An antibody Fv against bacterial glutaredoxin

The starting design is an antibody Fv that sits with both its heavy chain (HC) and light chain (LC) against a bacterial glutaredoxin. Nothing here was assayed: all structures and effects on binding are model predictions.

Target: MAKVVIYTVDYCPYCNKAKKLLKEKCIEFEDHDITANETEGRKQLGEMLGIEGRVSVPQIIINGKHIGGYTDLKALDESGKLDELFNSPTN

Starting design: VH: EVQLVESGGGLVQPGGSLRLSCAASGFTLRRFIMHWVRQAPGKGLEWVGWIWAKVGQTDYADSVKGRFTISADTSKNTAYLQMNSLRAEDTAVYYCARLTSRRNYWGQGTLVTVSS VL: DIQMTQSPSSLSASVGDRVTITCRASQDIGSYLAWYQQKPGKAPKLLIYSATSLQSGVPSRFSGSGSGTDFTLTISSLQPEDFATYYCQQLLFQPDTFGQGTKVEIK

Here is the predicted structure of the unmutated complex.
């Protein structure tokens, strides 16, 4: 079963754009909002993704694969690959 | 320092079972996607499956679905691969790994031999 | 499943040679591709992520190129420590698929 995990902060415009895109595509997602402990949240997110320095938000993971941020999600959608990820009968 | 140490490999008969352990140190295992990857002697790498304990999700390669189970014991900072109904083609070195898009950590591997 | 086909399966080369290894995906995977080096008895080591980005600590003689379905790993001047097997892996679709590997041997 395909699963989307997104890491966000509540004031981030690109985070809101990413969630809007997912909602418009009827894709369910788990929102990991790190606003309340943002400094530690960004540190842990960077470690999880292997990103040195300050990690940006949003960060999007689909079926355990790190897709990237909003621009990367939008590129997958525009190319049709996002739909392919959720229409596969083998998952 | 991040370290992964696999253990539990050995010789087992076809149809048998074996449980592999992946002891992690230097990081909190439950927060990371942990993978099992195997390599048959003289052959290439084959992804087996992953667990993301914090999110409560696992996935498996078709070749092992229904026979292998990945689990984690967060109190011991350890992941497990339970292998049931073993076949000769499961003979391989099994690696556990913390794989991210930009940084990977692998254990040393543990050999599983399935033979009569 | 996505098929990842590497070419060649093996090659012999001399120190100082330029070595090129290719990887073809059975469908468009964008830039979601990694390259690994593996020496006998050792776990794989990440060289290139996101098709073209050099991992920290990897010598600059290694480079990756391509997107979509066709990808290339290049070693500009082969060194003695580069004799190993190289794998590509796609990281967009489930399951994570590796190529068959390319063994680079000393001539």
């Amino acid at each position: 079963m395909a699963k989307v995990v997104i890491y966000t902060v509540d004031y981030c415009p690109y985070c809101n754009k990413a969630k809007k895109l997912l909602k418009e595509k009827c894709i369910e997602f788990e929102d990991h909002d790190i606003t309340a402990n943002e400094t530690e949240g960004r540190k842990q997110l960077g470690e999880m993704l292997g990103i040195e320095g300050r990690v940006s938000v949003p960060q999007i993971i689909i079926n355990g694969k790190h897709i990237g941020g909003y621009t990367d999600l939008k590129a997958l959608d525009e190319s049709g690959k996002l739909d392919e990820l959720f229409n596969s009968p083998t998952n | 320092e991040v370290q992964l140490v696999e253990s539990g490999g050995g010789l087992v008969q076809p149809g048998g079972s074996l449980r592999l352990s992946c002891a992690a140190s230097g990081f909190t295992l439950r927060r990371f996607i942990m993978h099992w990857v195997r390599q048959a002697p003289g052959k290439g790498l084959e992804w087996v499956g992953w667990i993301w304990a914090k999110v409560g999700q696992t996935d498996y390669a078709d070749s092992v679905k229904g026979r292998f189970t990945i689990s984690a014991d967060t109190s011991k900072n350890t992941a497990y691969l339970q292998m049931n109904s073993l076949r000769a083609e499961d003979t391989a070195v099994y690696y556990c790994a913390r794989l991210t898009s930009r940084r990977n950590y692998w254990g040393q591997g543990t050999l599983v031999t399935v033979s009569s | 499943d996505i098929q990842m086909t590497q070419s060649p399966s093996s090659l012999s080369a001399s120190v100082g040679d330029r070595v090129t290894i290719t990887c073809r995906a059975s469908q468009d995977i964008g830039s979601y591709l990694a390259w690994y080096q593996q020496k006998p008895g050792k776990a794989p080591k990440l060289l290139i992520y996101s098709a073209t980005s050099l991992q920290s600590g990897v010598p600059s003689r290694f480079s990756g190129s391509g997107s979509g379905t066709d990808f290339t790993l290049t070693i500009s001047s082969l060194q003695p420590e580069d004799f190993a097997t190289y794998y590509c892996q796609q990281l967009l679709f489930q399951p994570d698929t590796f190529g068959q590997g390319t063994k680079v041997e000393i001539k």

Numbering is sequential along each chain, and residues without HC or LC belong to the target. HC Trp52 covers Val5, Tyr7, Met48 and Ile61, while HC Phe32 rests on Glu47 and Met48, and HC Trp50 on Asn63 and Gly64. CDR-H3 follows the stretch from Met48 to Glu52 and reaches His66. The light chain meets strand residues Lys65 and Ile67 and helix residues Leu76, Lys81 and Leu85.

The first mutant, LC Tyr32Trp in CDR-L1, is computed to bind far more weakly. Tyrosine lies against Ile67 and hydrogen bonds to its backbone. Tryptophan touches His66 and Ile67 but loses that bond, and CDR-H3 loses its bonds to Leu49 and His66, suggesting that the larger ring disturbs the neighbouring loop.

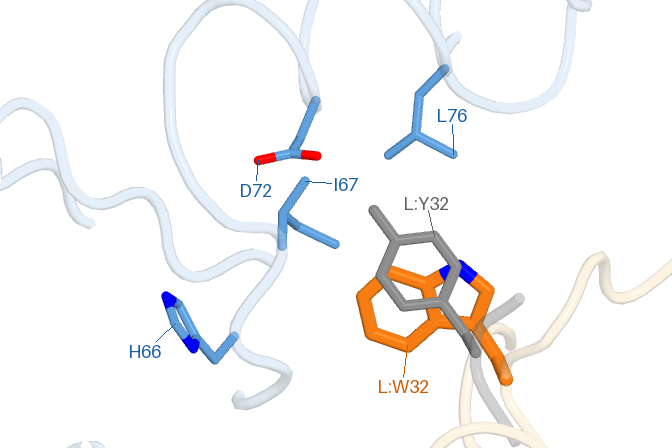
LC Tyr32Trp near His66 and Ile67, with the old side chain gray, the new one orange and target residues blue. These views use one predicted model apiece and draw its polar contacts as dashes; the discussion ignores those that don't recur across predictions.

LC Gly30Ala with LC Phe93Tyr is expected to strengthen the complex. LC position 30 only grazes Lys81 either way. In CDR-L3, LC Tyr93 keeps the ring contact with Leu85 and adds a hydrogen bond to Glu84, while LC Gln94 loses contact with Asn91. The new bond is a plausible cause, though the substitutions are not separated here. Both enter the working design.

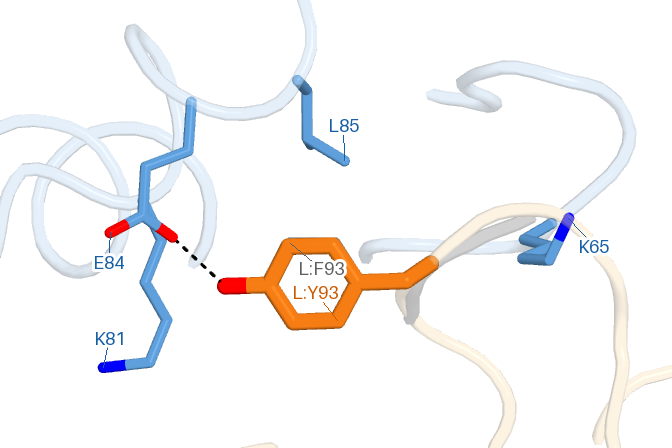
LC Phe93Tyr beside Glu84 and Leu85.

HC Ser101Pro with LC Tyr32Thr is a large predicted regression from the working design. The serine hydrogen bonds to His66 and the Leu49 backbone, and the tyrosine to the Ile67 backbone. The mutant cannot be placed reliably, so its contacts are unknown. Proline cannot donate a hydrogen bond and threonine is probably too short to reach Ile67, so either could be responsible.

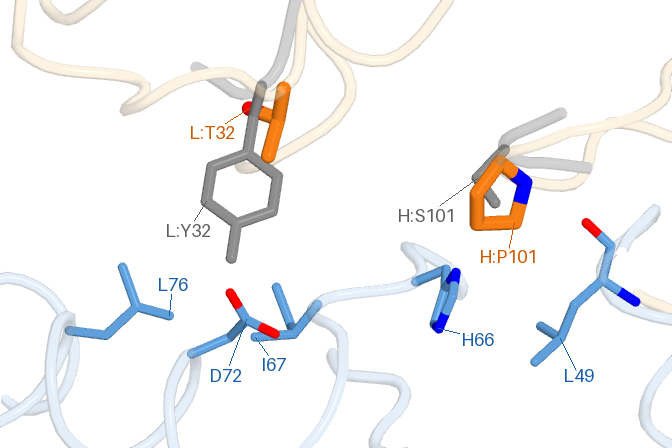
HC Ser101Pro and LC Tyr32Thr overlaid on the earlier pose, near Leu49, His66 and Ile67.

The form carrying HC Arg102Ile and LC Asp28Ser is modelled to grip the target far less tightly, with no dependable binding geometry. The arginine lies along loop residues Gly50 and Ile51, and the aspartate forms a salt bridge with Lys81. Removing that charge pair may hurt, as may putting a branched side chain against the loop.

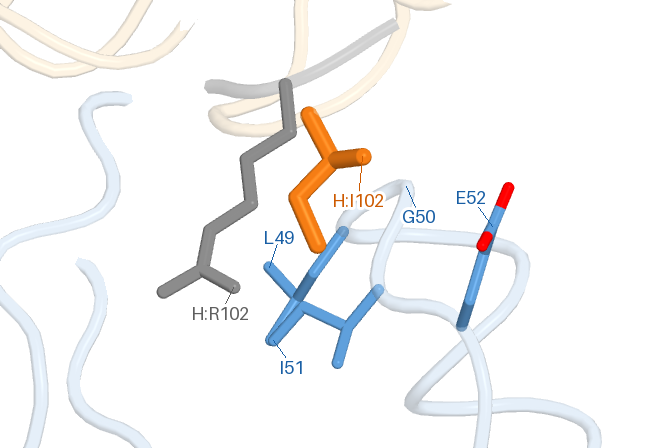
HC Arg102Ile overlaid on the earlier pose, beside Gly50 and Ile51.

In the predictions, LC Asp28Glu with LC Tyr32Phe appears to compromise binding severely. The mutant's placement is uncertain, although both substitutions are conservative. Glutamate keeps the charge that pairs with Lys81 but lengthens its reach, and phenylalanine lacks the hydroxyl needed to bond to the Ile67 backbone. At least one of these details seems to matter.

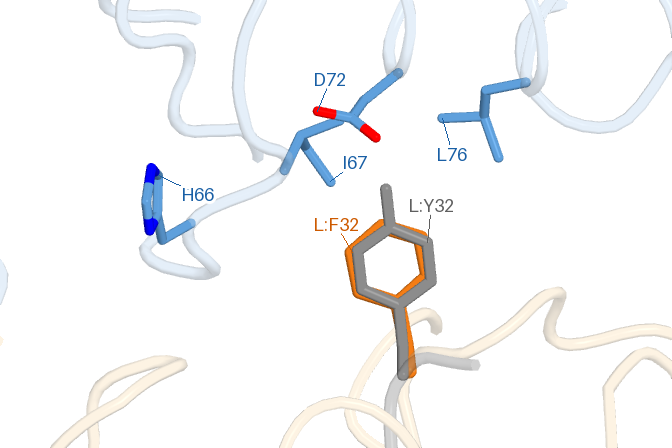
LC Tyr32Phe near His66, Ile67, Asp72 and Leu76.

For LC Leu91Pro, the computed verdict is a large loss. Both side chains merely brush Lys65, so the contacts do not explain it. Proline may distort CDR-L3, which carries several interface residues.

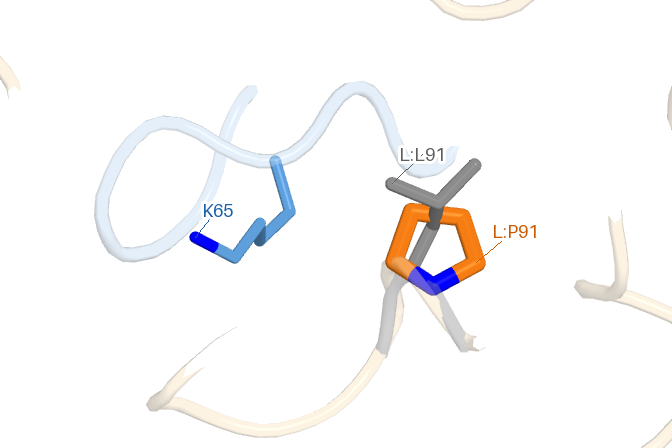
LC Leu91Pro beside Lys65.

Much weaker binding is computed for LC Leu92Val. The leucine rests against Leu76 on a target helix, and the valine mutant has no trustworthy docked position. A shorter, beta-branched side chain may fail to reach this hydrophobic patch.

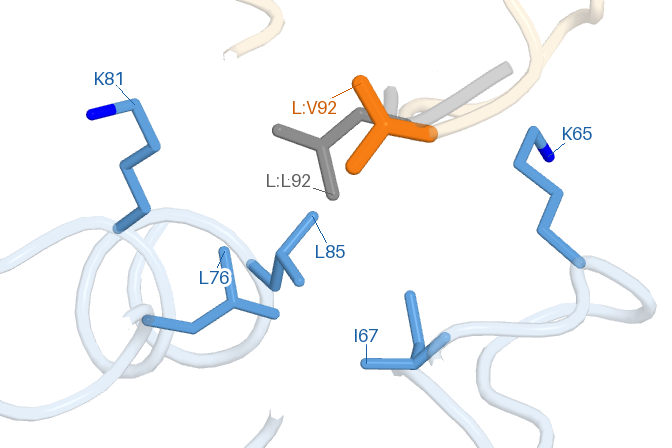
LC Leu92Val overlaid on the earlier pose, near Ile67, Leu76 and Leu85.

HC Thr100Leu, in CDR-H3, is expected to strengthen the complex. Threonine touches Met48 and Leu49 and hydrogen bonds to the Leu49 backbone. Leucine gives up that bond, keeps both contacts and extends to Lys65 and His66. HC Ser101 now rests on Leu49, and HC Arg102 makes a backbone-to-backbone hydrogen bond with it. The likely benefit is fuller nonpolar packing with the target backbone still satisfied. The substitution is kept.

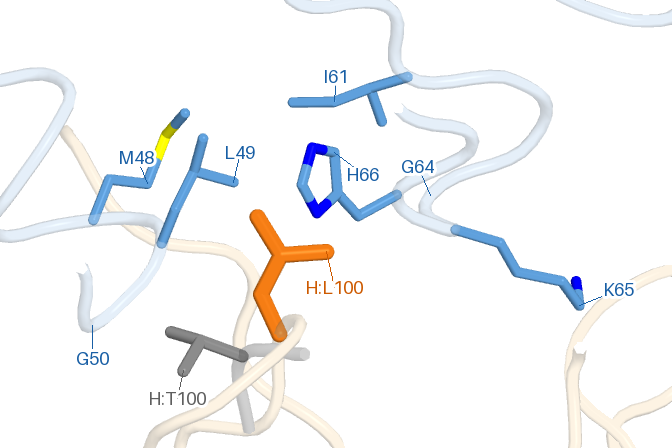
HC Thr100Leu among Met48, Leu49, Lys65 and His66.

HC Arg103Asn with LC Gln94Thr is a predicted improvement on the working design. The arginine's Glu52 salt bridge and Gly50 contact give way to hydrogen bonds from asparagine to the backbone of helix residues Glu47 and Met48. LC Thr94 bonds to Lys65 as glutamine does. Packing also grows nearby, with HC Trp52 on Met48, HC Leu100 on Ile61 and LC Asp96 on Lys65. The shorter side chains may allow closer seating, but neither can be credited alone. Both are carried forward.

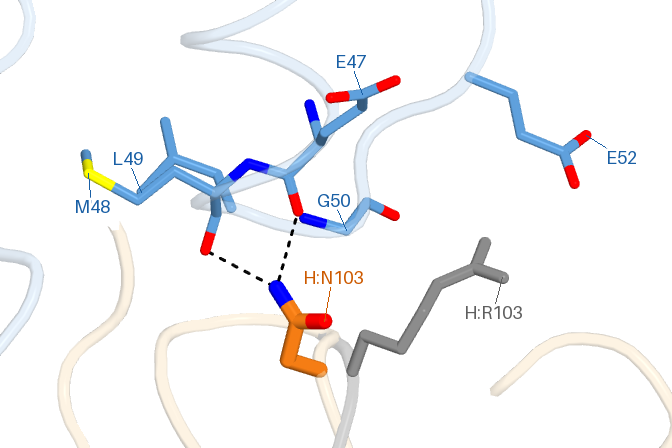
HC Arg103Asn near Glu47, Met48 and Glu52.

The LC Tyr32Leu form is modelled to hold the target far less tightly. Leucine loses the backbone hydrogen bond and hardly reaches Ile67, and HC Trp52 loses contact with Tyr7. Together with the tryptophan result, this suggests that hydrophobic bulk cannot replace tyrosine's ring and hydroxyl.

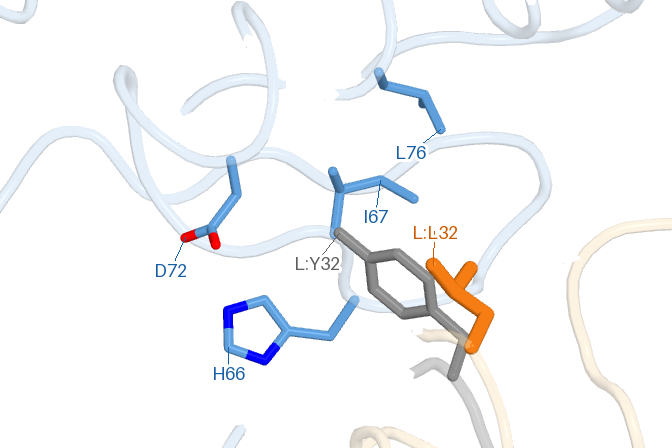
LC Tyr32Leu near His66 and Ile67.

As modelled, LC Leu92Gly with LC Tyr93Asn appears to compromise binding badly, and no reliable pose emerges. Glycine removes the side chain that meets Leu76, and asparagine replaces the ring that covers Leu85 and bonds to Glu84. CDR-L3 probably loses much of its hold on the helices.

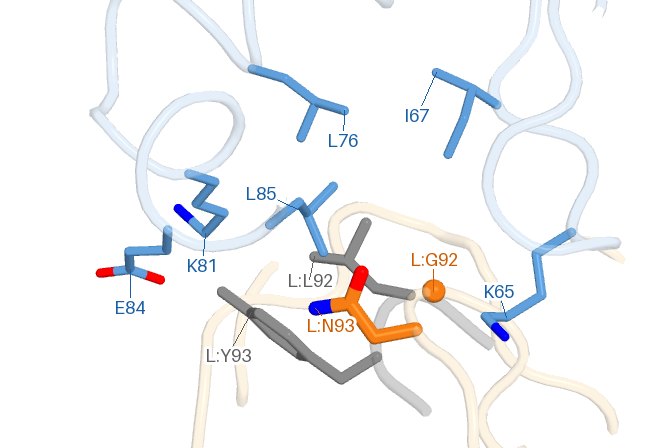
LC Leu92Gly and LC Tyr93Asn overlaid on the earlier pose, near Leu76, Glu84 and Leu85.

For HC Asn103Ser with LC Tyr93Phe, the computed verdict is roughly neutral. Serine trades the bonds to Glu47 and Met48 for a backbone-to-backbone bond with Leu49. Phenylalanine loses the Glu84 bond but stays on Leu85, which LC Leu92 now also touches. The lost bonds may be dispensable, or the new contacts may compensate. The working design stays as it is.

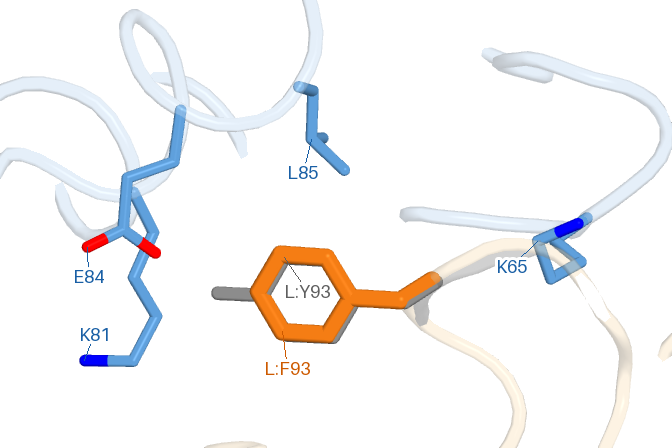
LC Tyr93Phe beside Glu84 and Leu85.

Far weaker binding is computed for HC Leu100Glu with LC Thr94Gln. Glutamate touches Met48, Leu49 and Gly50 but gives up Ile61, Lys65 and His66, and the next two CDR-H3 residues also lose packing. LC Gln94 keeps the Lys65 bond and adds contact with Asn63. Since earlier working designs carry that glutamine, a charge in a largely nonpolar site is the likelier cause.

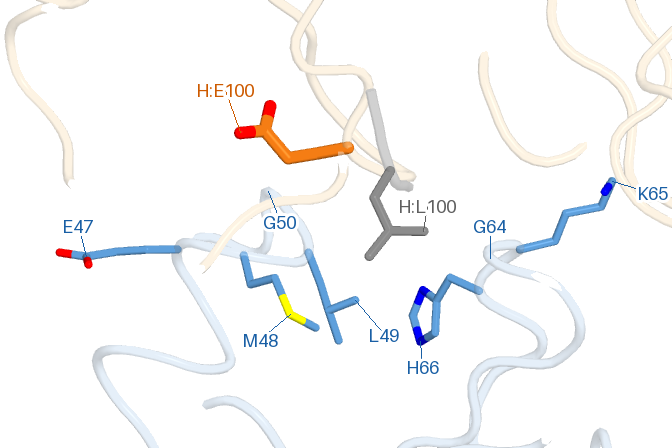
HC Leu100Glu among Met48, Leu49, Gly50 and His66.

LC Asp96Met, in CDR-L3, is expected to weaken the complex greatly. Methionine still lies against Lys65 but cannot form aspartate's salt bridge, and HC Val55 loses contact with Glu30. This lysine seems to need a countercharge.

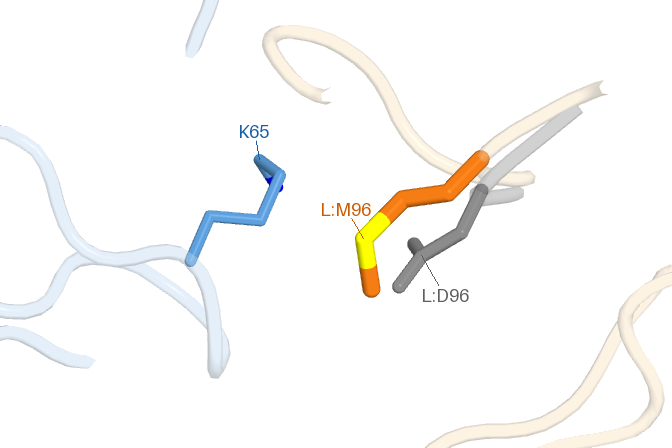
LC Asp96Met beside Lys65.

HC Asn103Trp with LC Tyr93His is a large predicted step back, and the mutant's position on the target is unresolved. Tryptophan may be too bulky where asparagine meets the Glu47 and Met48 backbone, and histidine may cover Leu85 or reach Glu84 less well than tyrosine.

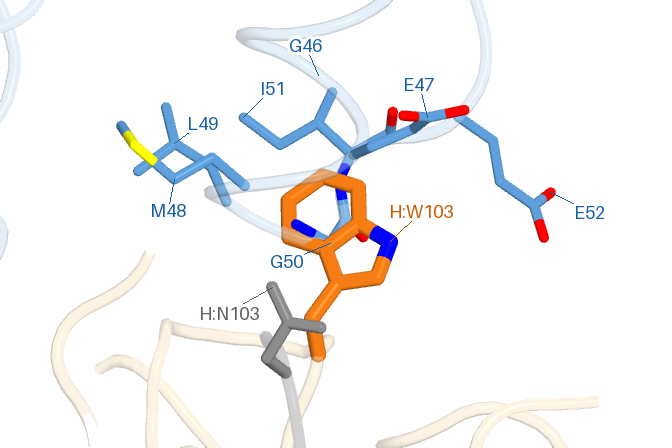
HC Asn103Trp overlaid on the earlier pose, near Glu47, Met48 and Leu49.

The best design combines HC Thr100Leu and Arg103Asn with LC Gly30Ala, Phe93Tyr and Gln94Thr. It is predicted to bind far better than the start, and its interface is modelled with confidence.

Final design: VH: EVQLVESGGGLVQPGGSLRLSCAASGFTLRRFIMHWVRQAPGKGLEWVGWIWAKVGQTDYADSVKGRFTISADTSKNTAYLQMNSLRAEDTAVYYCARLLSRNNYWGQGTLVTVSS VL: DIQMTQSPSSLSASVGDRVTITCRASQDIASYLAWYQQKPGKAPKLLIYSATSLQSGVPSRFSGSGSGTDFTLTISSLQPEDFATYYCQQLLYTPDTFGQGTKVEIK

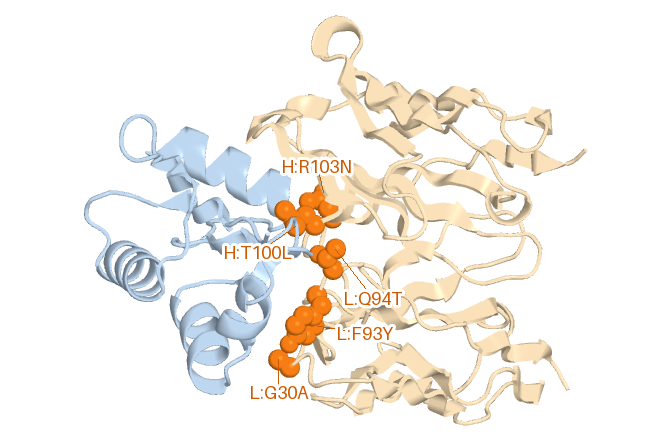
The final complex, with the target pale blue, the binder pale orange and the substituted side chains as orange spheres.

The predictions favor nonpolar cover over Met48, Leu49 and Ile61, supplied by leucine at HC 100 alongside HC Trp52, which is never varied. They also favor hydrogen bonds to the target backbone, from LC Tyr32 to Ile67 and from CDR-H3 to the stretch from Glu47 to Leu49, with a small polar residue at HC 103. Lys65 is best met by aspartate at LC 96 and a hydrogen-bonding residue at LC 94, and the helical patch at Leu76 and Leu85 by leucine at LC 92 and tyrosine or phenylalanine at LC 93. HC Ser101, HC Arg102 and LC Asp28 are worth keeping, though the evidence comes only from paired substitutions. The predictions argue against replacing LC Tyr32, shortening LC Leu92, removing the charge at LC 96 or putting proline at LC 91, and less directly against glutamate at HC 100 or tryptophan at HC 103.